Shaping a minibinder for a 2'-5' RNA ligase

This site on a 2'-5' RNA ligase from Actinomycetota poses a problem of mixed chemistry. Aromatic and aliphatic side chains lie among histidines, threonines and charged groups, so a binder has to cover oily surface without stranding polar atoms away from water. The binder here is a helical miniprotein of 67 residues.

Target sequence, possibly one domain of the protein: MSATALVALFPELEPLLGAWRRRYTGDGLRGMPPHVTLIFPFADSSEVDDVLEPLERVFAAFTPFEFALRQTARFPGLLYLRPEPAETFVVITEALVNAFPDFPPYAGEFAEIVPHITVAQGDDEVLAAAERELEAQLPVKSRVERAWLVEDTAGGWRRHTAFPLERRTSV

Starting binder: MTEIERAIKPFMDELHKLAQADLAEQRAEMEAAGLSPSQVDMRIEQLAMGFFAEAQRIKRELRRARQ

Predicted starting complex, target first:
């Protein structure tokens, strides 16, 4: 059985982040593109079929949205990019928790959600170098049009199922 | 830096040091237990975010107490 996650993926950010992520993150080393994690861990791979239709319904309630990456930020030992605005990511994770209470964000250890795209984990020298290189290339914009169920297989992280956010025609 | 932030900074710096020490210890434990680099890093990321969120909560409480 393998672990799964619910994520928004940003492969278009690979030129900006990929080298840092492949060298300084375990998920990047295992093939995960730049991303925002919505829920991890999620359903075991053996239970995935039972959650696909409910997931589709949750994500269909959201409209595609844009965000900017303007600055780096830090958790202890970790450099990340904060999406601005971050609020829609928070609302999506809250909707997922309401629909799937058995899979709280961060295994239920923390109440506050801080949406982020991880650049590197490491000591202060690594993080400072990444920060300096990225600062010259910001701001950049990106967009969420779909979420993904991803699976950590023996061959690395693999995309399992995409869940489009619903486009709405304005009245 | 505000006067309140200056007054609480030494405490917040100590919390940061404790968080870093705990993360390093937990990383070593997970590596010794044979978790893959991806498993270790994803778990460390969650713990680091949790320490950040808790530190922000404590900072808000200390500001209120000093008003």
């Amino acid at each position: 059985m393998s672990a799964t996650a619910l994520v928004a993926l940003f492969p278009e950010l690979e030129p900006l982040l990929g080298a840092w992520r492949r060298r300084y993150t375990g998920d990047g080393l295992r093939g995960m593109p730049p991303h925002v994690t919505l829920i991890f861990p999620f359903a075991d791979s053996s239970e995935v079929d039972d959650v696909l239709e409910p997931l589709e319904r949750v994500f269909a309630a959201f409209t595609p949205f844009e965000f900017a990456l303007r600055q780096t930020a830090r958790f202890p030992g970790l450099l990340y990019l904060r999406p601005e605005p971050a609020e829609t990511f928070v609302v999506i994770t809250e909707a997922l928790v309401n629909a799937f209470p058995d899979f709280p964000p961060y295994a239920g250890e923390f109440a506050e959600i801080v949406p982020h795209i991880t650049v590197a984990q490491g000591d202060d020298e690594v993080l400072a170098a990444a920060e300096r290189e990225l600062e010259a290339q910001l701001p950049v914009k990106s967009r969420v049009e779909r979420a993904w169920l991803v699976e950590d297989t023996a061959g690395g992280w693999r995309r399992h199922t995409a869940f489009p956010l619903e486009r709405r025609t304005s009245v | 830096m505000t006067e309140i932030e200056r007054a609480i900074k030494p405490f917040m710096d100590e919390l940061h040091k404790l968080a870093q020490a705990d993360l390093a210890e937990q990383r070593a434990e997970m590596e010794a237990a044979g978790l893959s680099p991806s498993q270790v890093d994803m778990r460390i990321e969650q713990l680091a975010m949790g320490f950040f969120a808790e530190a922000q909560r404590i900072k808000r409480e200390l500001r209120r107490a000093r008003q």

At the start, the binder's first helix lies against target P76, while its second runs from target R30 and W157 past H116 to F75 and E112. Each design below is made from the best one so far, called the working design, and compared with it. Structures and outcomes alike are computed, with nothing measured in a lab.

Problem. What does S38G/D41G, which puts two glycines early in the binder's second helix, do?

Solution. Predicted affinity increases greatly, and this becomes the working design. Binder S38 touched target R30 and hydrogen-bonded to W157, while G38 bonds to that tryptophan through its backbone. Binder G41 gives up the aspartate's contacts with target T25 and G26 but keeps the backbone bond to Q121. Binder S36, P37 and Q39 gain contacts with target D152, R30 and A3, respectively. Removing side chains may let this end of the helix settle closer, though neither replacement can be credited alone.

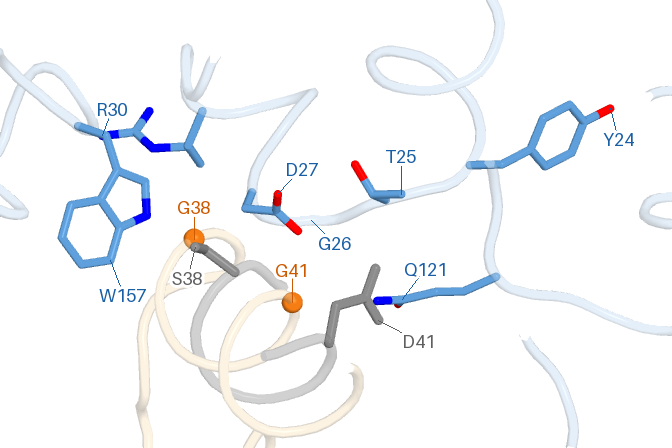
S38G/D41G near target G26, R30, Q121 and W157, with old side chains gray, new ones orange and target residues blue. In every panel, a dashed line is a polar contact in that particular model; the text follows the consensus of the predictions, so the two can differ.

Problem. How does R43V, in the second helix, fare?

Solution. It brings a large predicted loss. Binder R43 only grazes target F40 and E109, yet the valine variant cannot be placed reliably on the target. Those light contacts do not explain the result. Valine's poor fit to helices or the lost positive charge may contribute.

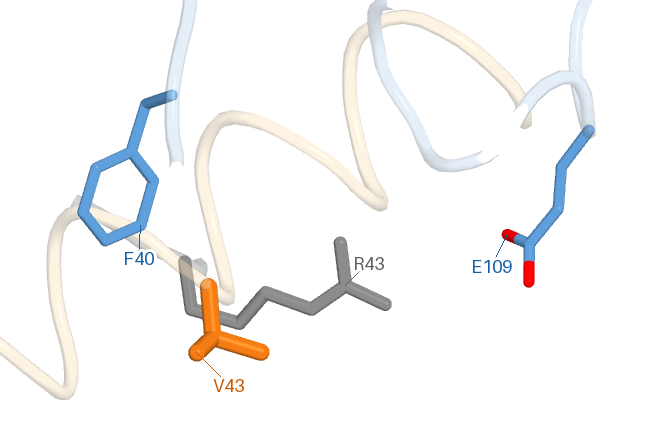
R43V, overlaid on the working design's pose, beside target F40 and E109.

Problem. What follows from R27L/F51D, one replacement in each helix?

Solution. Predicted affinity is far lower. Binder R27 hydrogen-bonded to target Q121, whereas L27 finds no lasting partner. Binder F51 brushed target P76 and F110, but D51 lightly meets R30 in a different binding pose. Either the lost bond or a charge in place of an aromatic ring could be responsible.

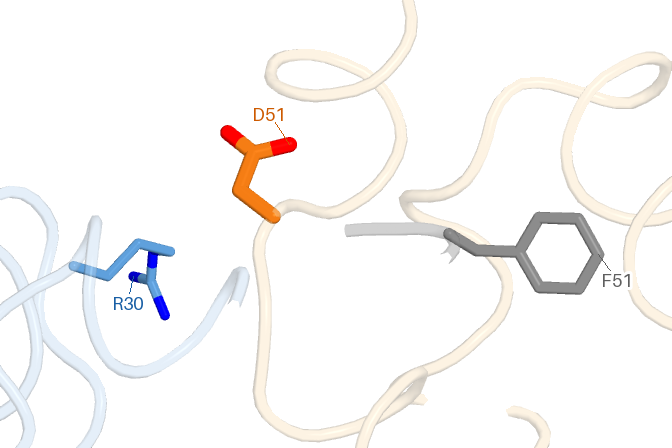
F51D near target R30, with the earlier binder overlaid on the variant's pose.

Problem. R43W/R60A replaces two arginines in the second helix. Where does it stand?

Solution. It comes out far behind in the prediction. Binder R60 formed a salt bridge with target E112, which alanine cannot make, and binder R43 lightly touched target F40 and E109. The variant has no dependable pose. Since replacing R43 alone was already costly, the salt bridge need not be the cause.

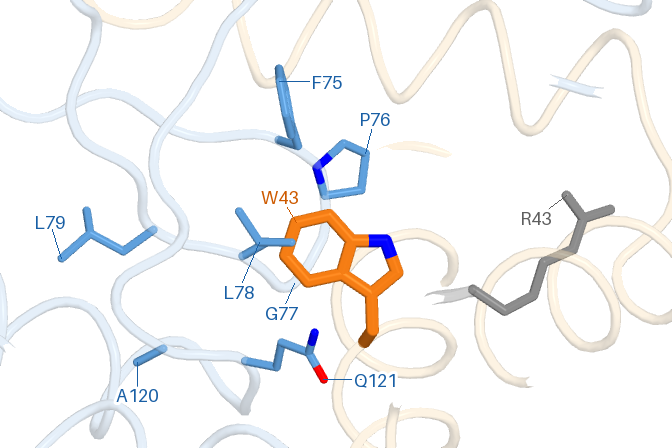
R43W, overlaid on the working design's pose, with target F75, P76, L78 and Q121.

Problem. What is the effect of Q20L in the first helix?

Solution. Predicted affinity is higher, and L20 joins the working design. Both glutamine and leucine rest against target P76, so the partner stays the same. A nonpolar side chain probably suits the proline's hydrocarbon ring better than an amide does.

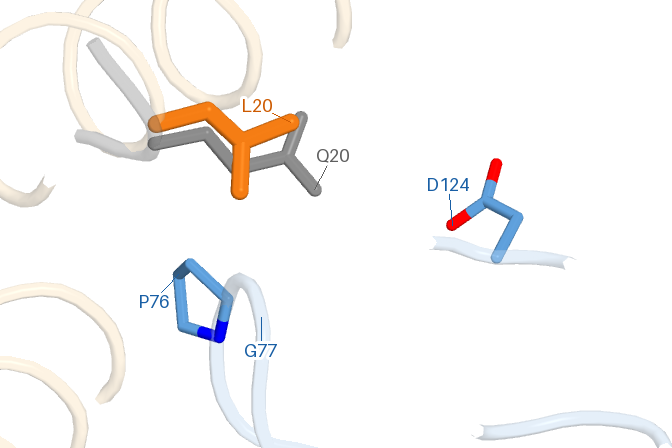
Q20L beside target P76, G77 and D124.

Problem. Q46E turns an amide in the second helix into an acid. What happens?

Solution. Predicted affinity decreases sharply. Binder Q46 lies against target F40 and Y106 and hydrogen-bonds to the F40 backbone, while the E46 variant has no reliable placement. Glutamate has nearly the same shape but cannot donate a hydrogen bond, so it probably loses that link while burying a charge beside aromatic rings.

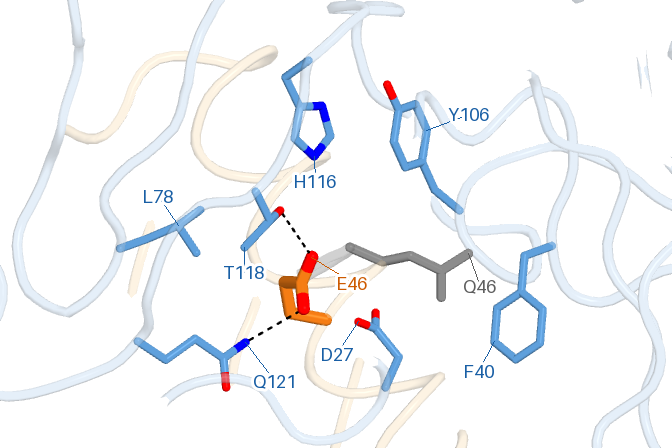
Q46E among target D27, F40, Y106 and H116.

Problem. How does R27Y/L35R, in the first helix and the connecting loop, compare?

Solution. Predicted affinity is about the same, and the working design stays. Binder Y27 loses the arginine's hydrogen bond to target Q121, and binder position 35 makes no persistent contact either way. Contacts from binder P37 to target R30, I44 to target Q121 and E45 to target T37 also disappear. The bond from R27 therefore looks dispensable, at least in this pairing.

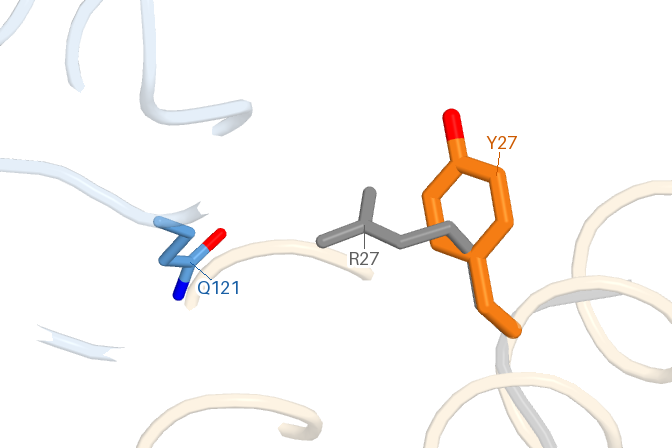
R27Y beside target Q121.

Problem. Q39E/E45Q trades an amide and an acid along the second helix. What is the result?

Solution. The predicted loss is large, and no pose can be assigned with confidence. Binder Q39 touched target A3 and hydrogen-bonded to D152. Binder E45, although near the like-charged target D27, hydrogen-bonded to target T37, H116 and T118. That cluster may prefer a carboxylate as its acceptor, but this design does not separate the two replacements.

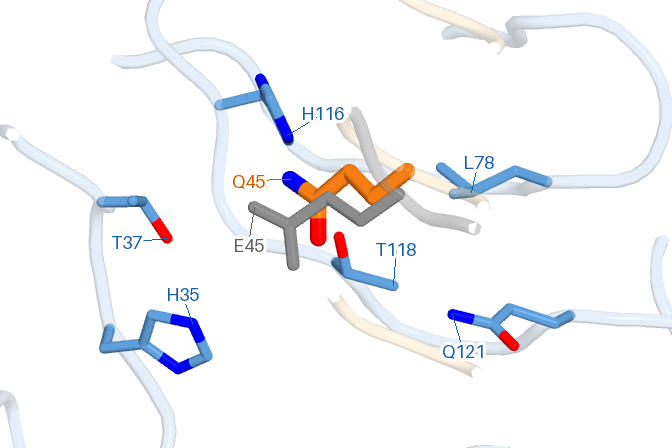
E45Q, overlaid on the working design's pose, among target H35, T37, H116 and T118.

Problem. What does L20K/F52V, spanning both helices, do?

Solution. Predicted affinity is much lower. Binder K20 loses the leucine's contact with target P76, while V52 still meets target F75 as the phenylalanine did. Binder A19 and L23 also leave P76, A19 and F51 gain contact with target F75, and G38 loses its bond to target W157. Reducing nonpolar surface at these positions seems to shift how the helices sit.

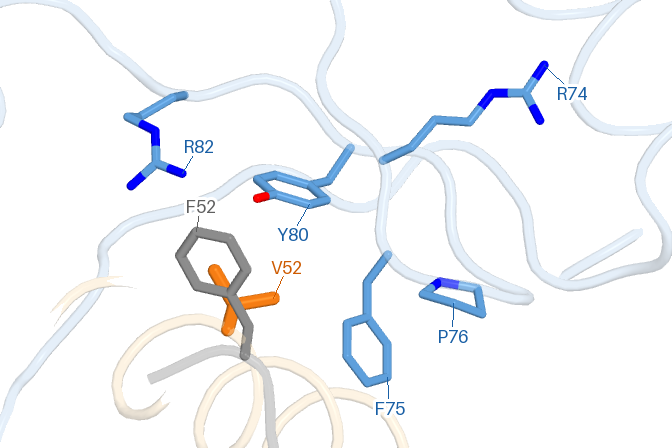
F52V near target F75, P76 and Y80.

Problem. How does P37R, at the start of the second helix, turn out?

Solution. It comes out far behind in the prediction. Binder P37 rests against target R30, and the arginine variant has no trustworthy pose. Two positive charges brought together may repel, and the helix may also miss a proline well suited to its first turn.

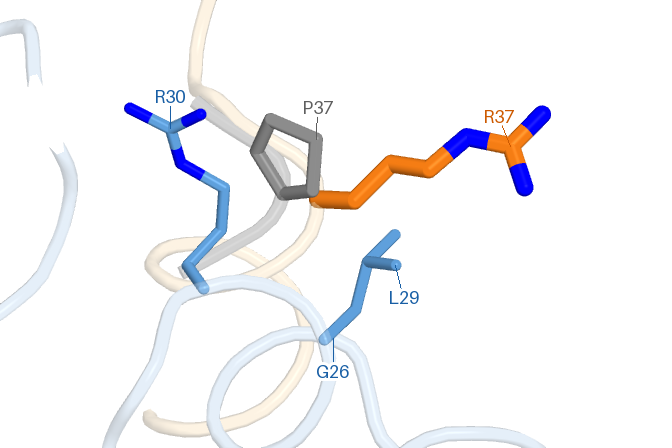
P37R, overlaid on the working design's pose, near target G26, L29 and R30.

Problem. What about G38N, one residue further along?

Solution. Predicted affinity decreases greatly. Where binder G38 made a backbone bond to target W157, N38 touches target G156 and W157 and hydrogen-bonds to D152. Meanwhile binder Q39 loses its bond to target D152, G41 its bond to target Q121, and M42 its contact with target D27. The added bulk plausibly props the helix away from the surface.

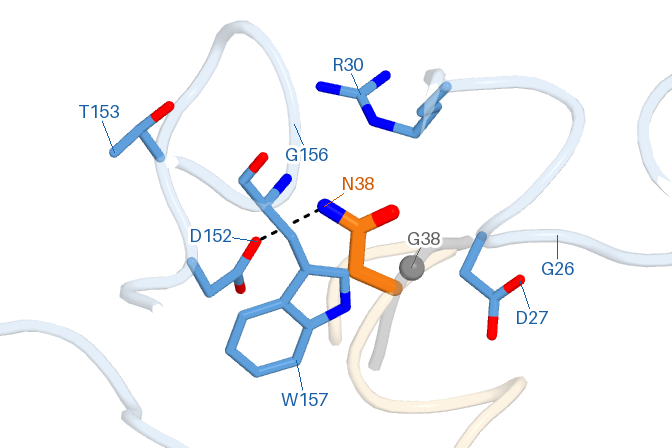
G38N among target D27, D152, G156 and W157.

Problem. A19G/M49R shrinks a residue in the first helix and adds a charge in the second. How does it rank?

Solution. There is a large predicted loss, with no reliable placement. Binder A19 touched target P76, and binder M49 nestled among target F75, F110, V114 and H116. Arginine probably suits that largely nonpolar pocket poorly, and glycine may loosen the first helix. Their shares are unknown.

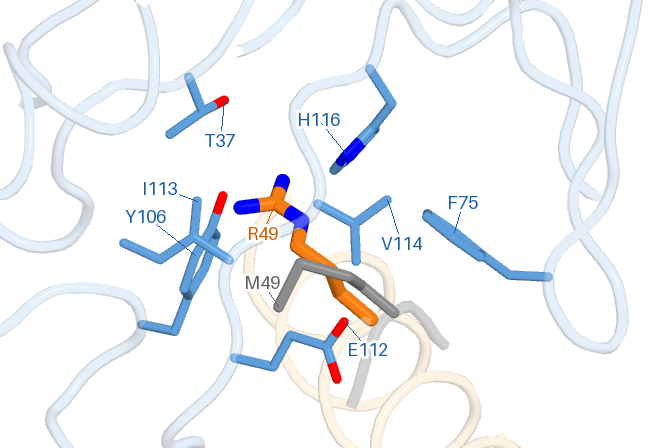
M49R, overlaid on the working design's pose, among target F75, Y106, V114 and H116.

Problem. What comes of L20K/F51I, again one replacement per helix?

Solution. Predicted affinity is far lower. Binder K20 keeps the leucine's contact with target P76 and adds a salt bridge to target D124, and binder I51 lies against P76 where F51 only skimmed it. These contacts do not explain the loss, a reminder that a new salt bridge guarantees nothing.

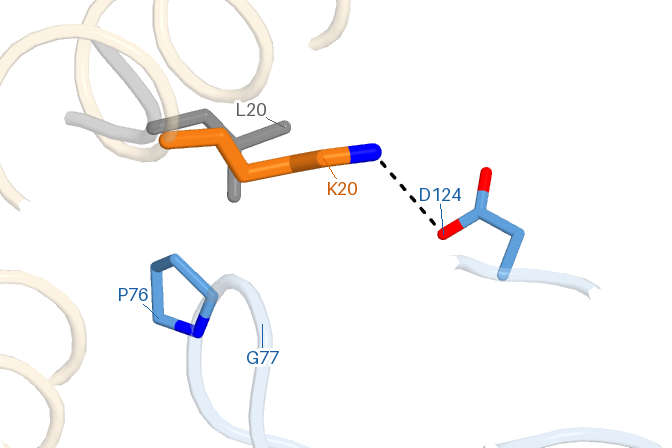
L20K beside target P76, G77 and D124.

Problem. M49V/F52L puts smaller nonpolar residues in the second helix. What is the outcome?

Solution. The design comes out far behind in the prediction. Binder V49 still touches target V114 and H116 but, unlike methionine, misses F75 and F110. Binder L52 keeps contact with target F75 and adds Y80. In the first helix, A19 and L23 leave target P76, and R27 loses its bond to target Q121. Reach and shape appear to matter here as well as oiliness.

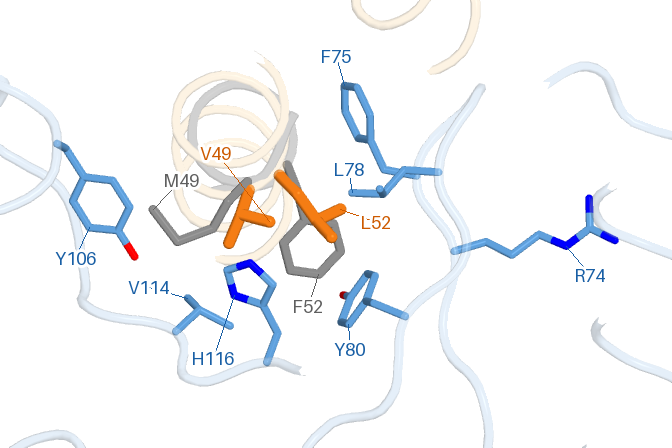
M49V/F52L near target F75, Y80, V114 and H116.

Problem. How does Q39E/G41D, with two acids early in the second helix, perform?

Solution. Predicted affinity is essentially unchanged, and the working design is retained. Binder E39 gives up the glutamine's contacts with target A3 and D152 and sits near the latter's negative charge. Binder D41 keeps the backbone bond to target Q121 and regains T25 and G26, though close to the acidic D27. Aspartate thus seems tolerable at position 41, which hints that S38G mattered more in the glycine pair.

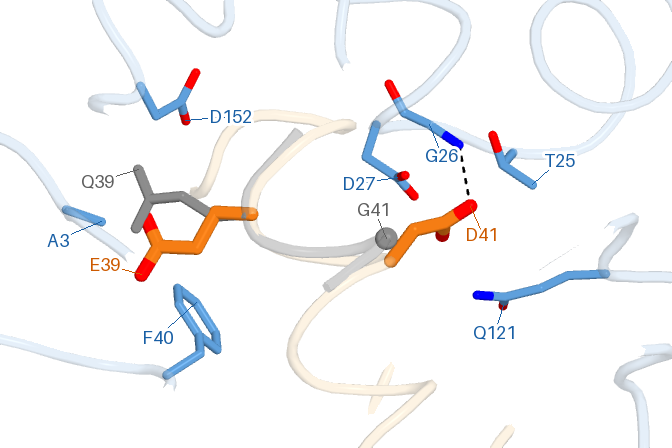
Q39E/G41D among target A3, T25, G26, D27, Q121 and D152.

Problem. What does Q39E/A53V, both in the second helix, yield?

Solution. It yields a predicted gain, and both replacements are kept. Binder E39 again trades the glutamine's contacts for a place near target D152, and V53 touches target E112 as alanine did. Binder R43 now rests on target F40, while P37 leaves target R30 and M42 leaves target T37. Valine may cover more of the target's loop, but neither replacement is tested alone, and the contacts do not settle the cause.

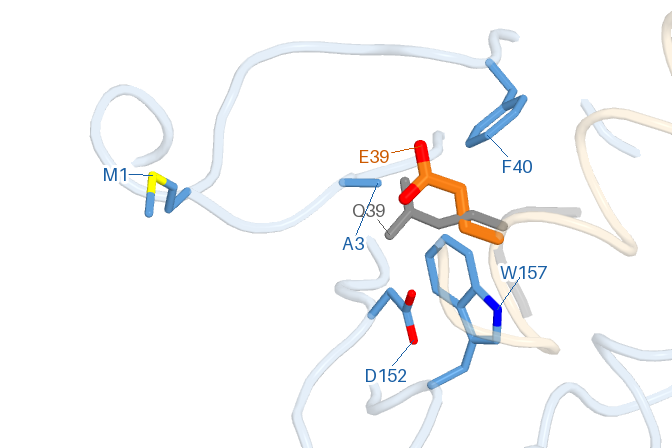
Q39E near target A3, F40, D152 and W157.

The best design overall is Q20L/S38G/Q39E/D41G/A53V, with a confidently modelled interface and a predicted affinity far higher than the starting binder's.

Final binder: MTEIERAIKPFMDELHKLALADLAEQRAEMEAAGLSPGEVGMRIEQLAMGFFVEAQRIKRELRRARQ

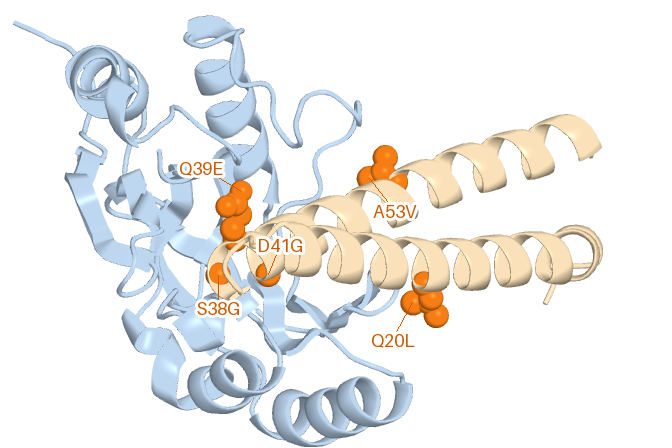
The final complex, with the target pale blue, the binder pale orange and side chains that differ from the start as orange spheres.

The predictions favor a second helix with a polar center and nonpolar flanks. At the center, binder Q46 offers an amide to the target F40 backbone, and binder E45 offers a carboxylate to target T37 and H116, though the evidence for E45 comes from a paired replacement. On one side, binder M42 lies against target M32, F40 and W157. On the other, a long M49 and an aromatic F52 cover target F75. Target P76 is best met by nonpolar residues, with leucine at binder position 20 alongside A19, L23 and F51.

The predictions also favor proline at binder position 37, glycine at 38 and arginine at 43, and they prefer valine at 53 when it comes with glutamate at 39. Binder positions 27, 35 and 41 appear more forgiving in some pairings. They argue against arginine at 37, added bulk at 38 and an acid at 46 and, less cleanly because the replacements came in pairs, against lysine at 20, a charge at 49 or 51, and smaller side chains at 49, 51 and 52.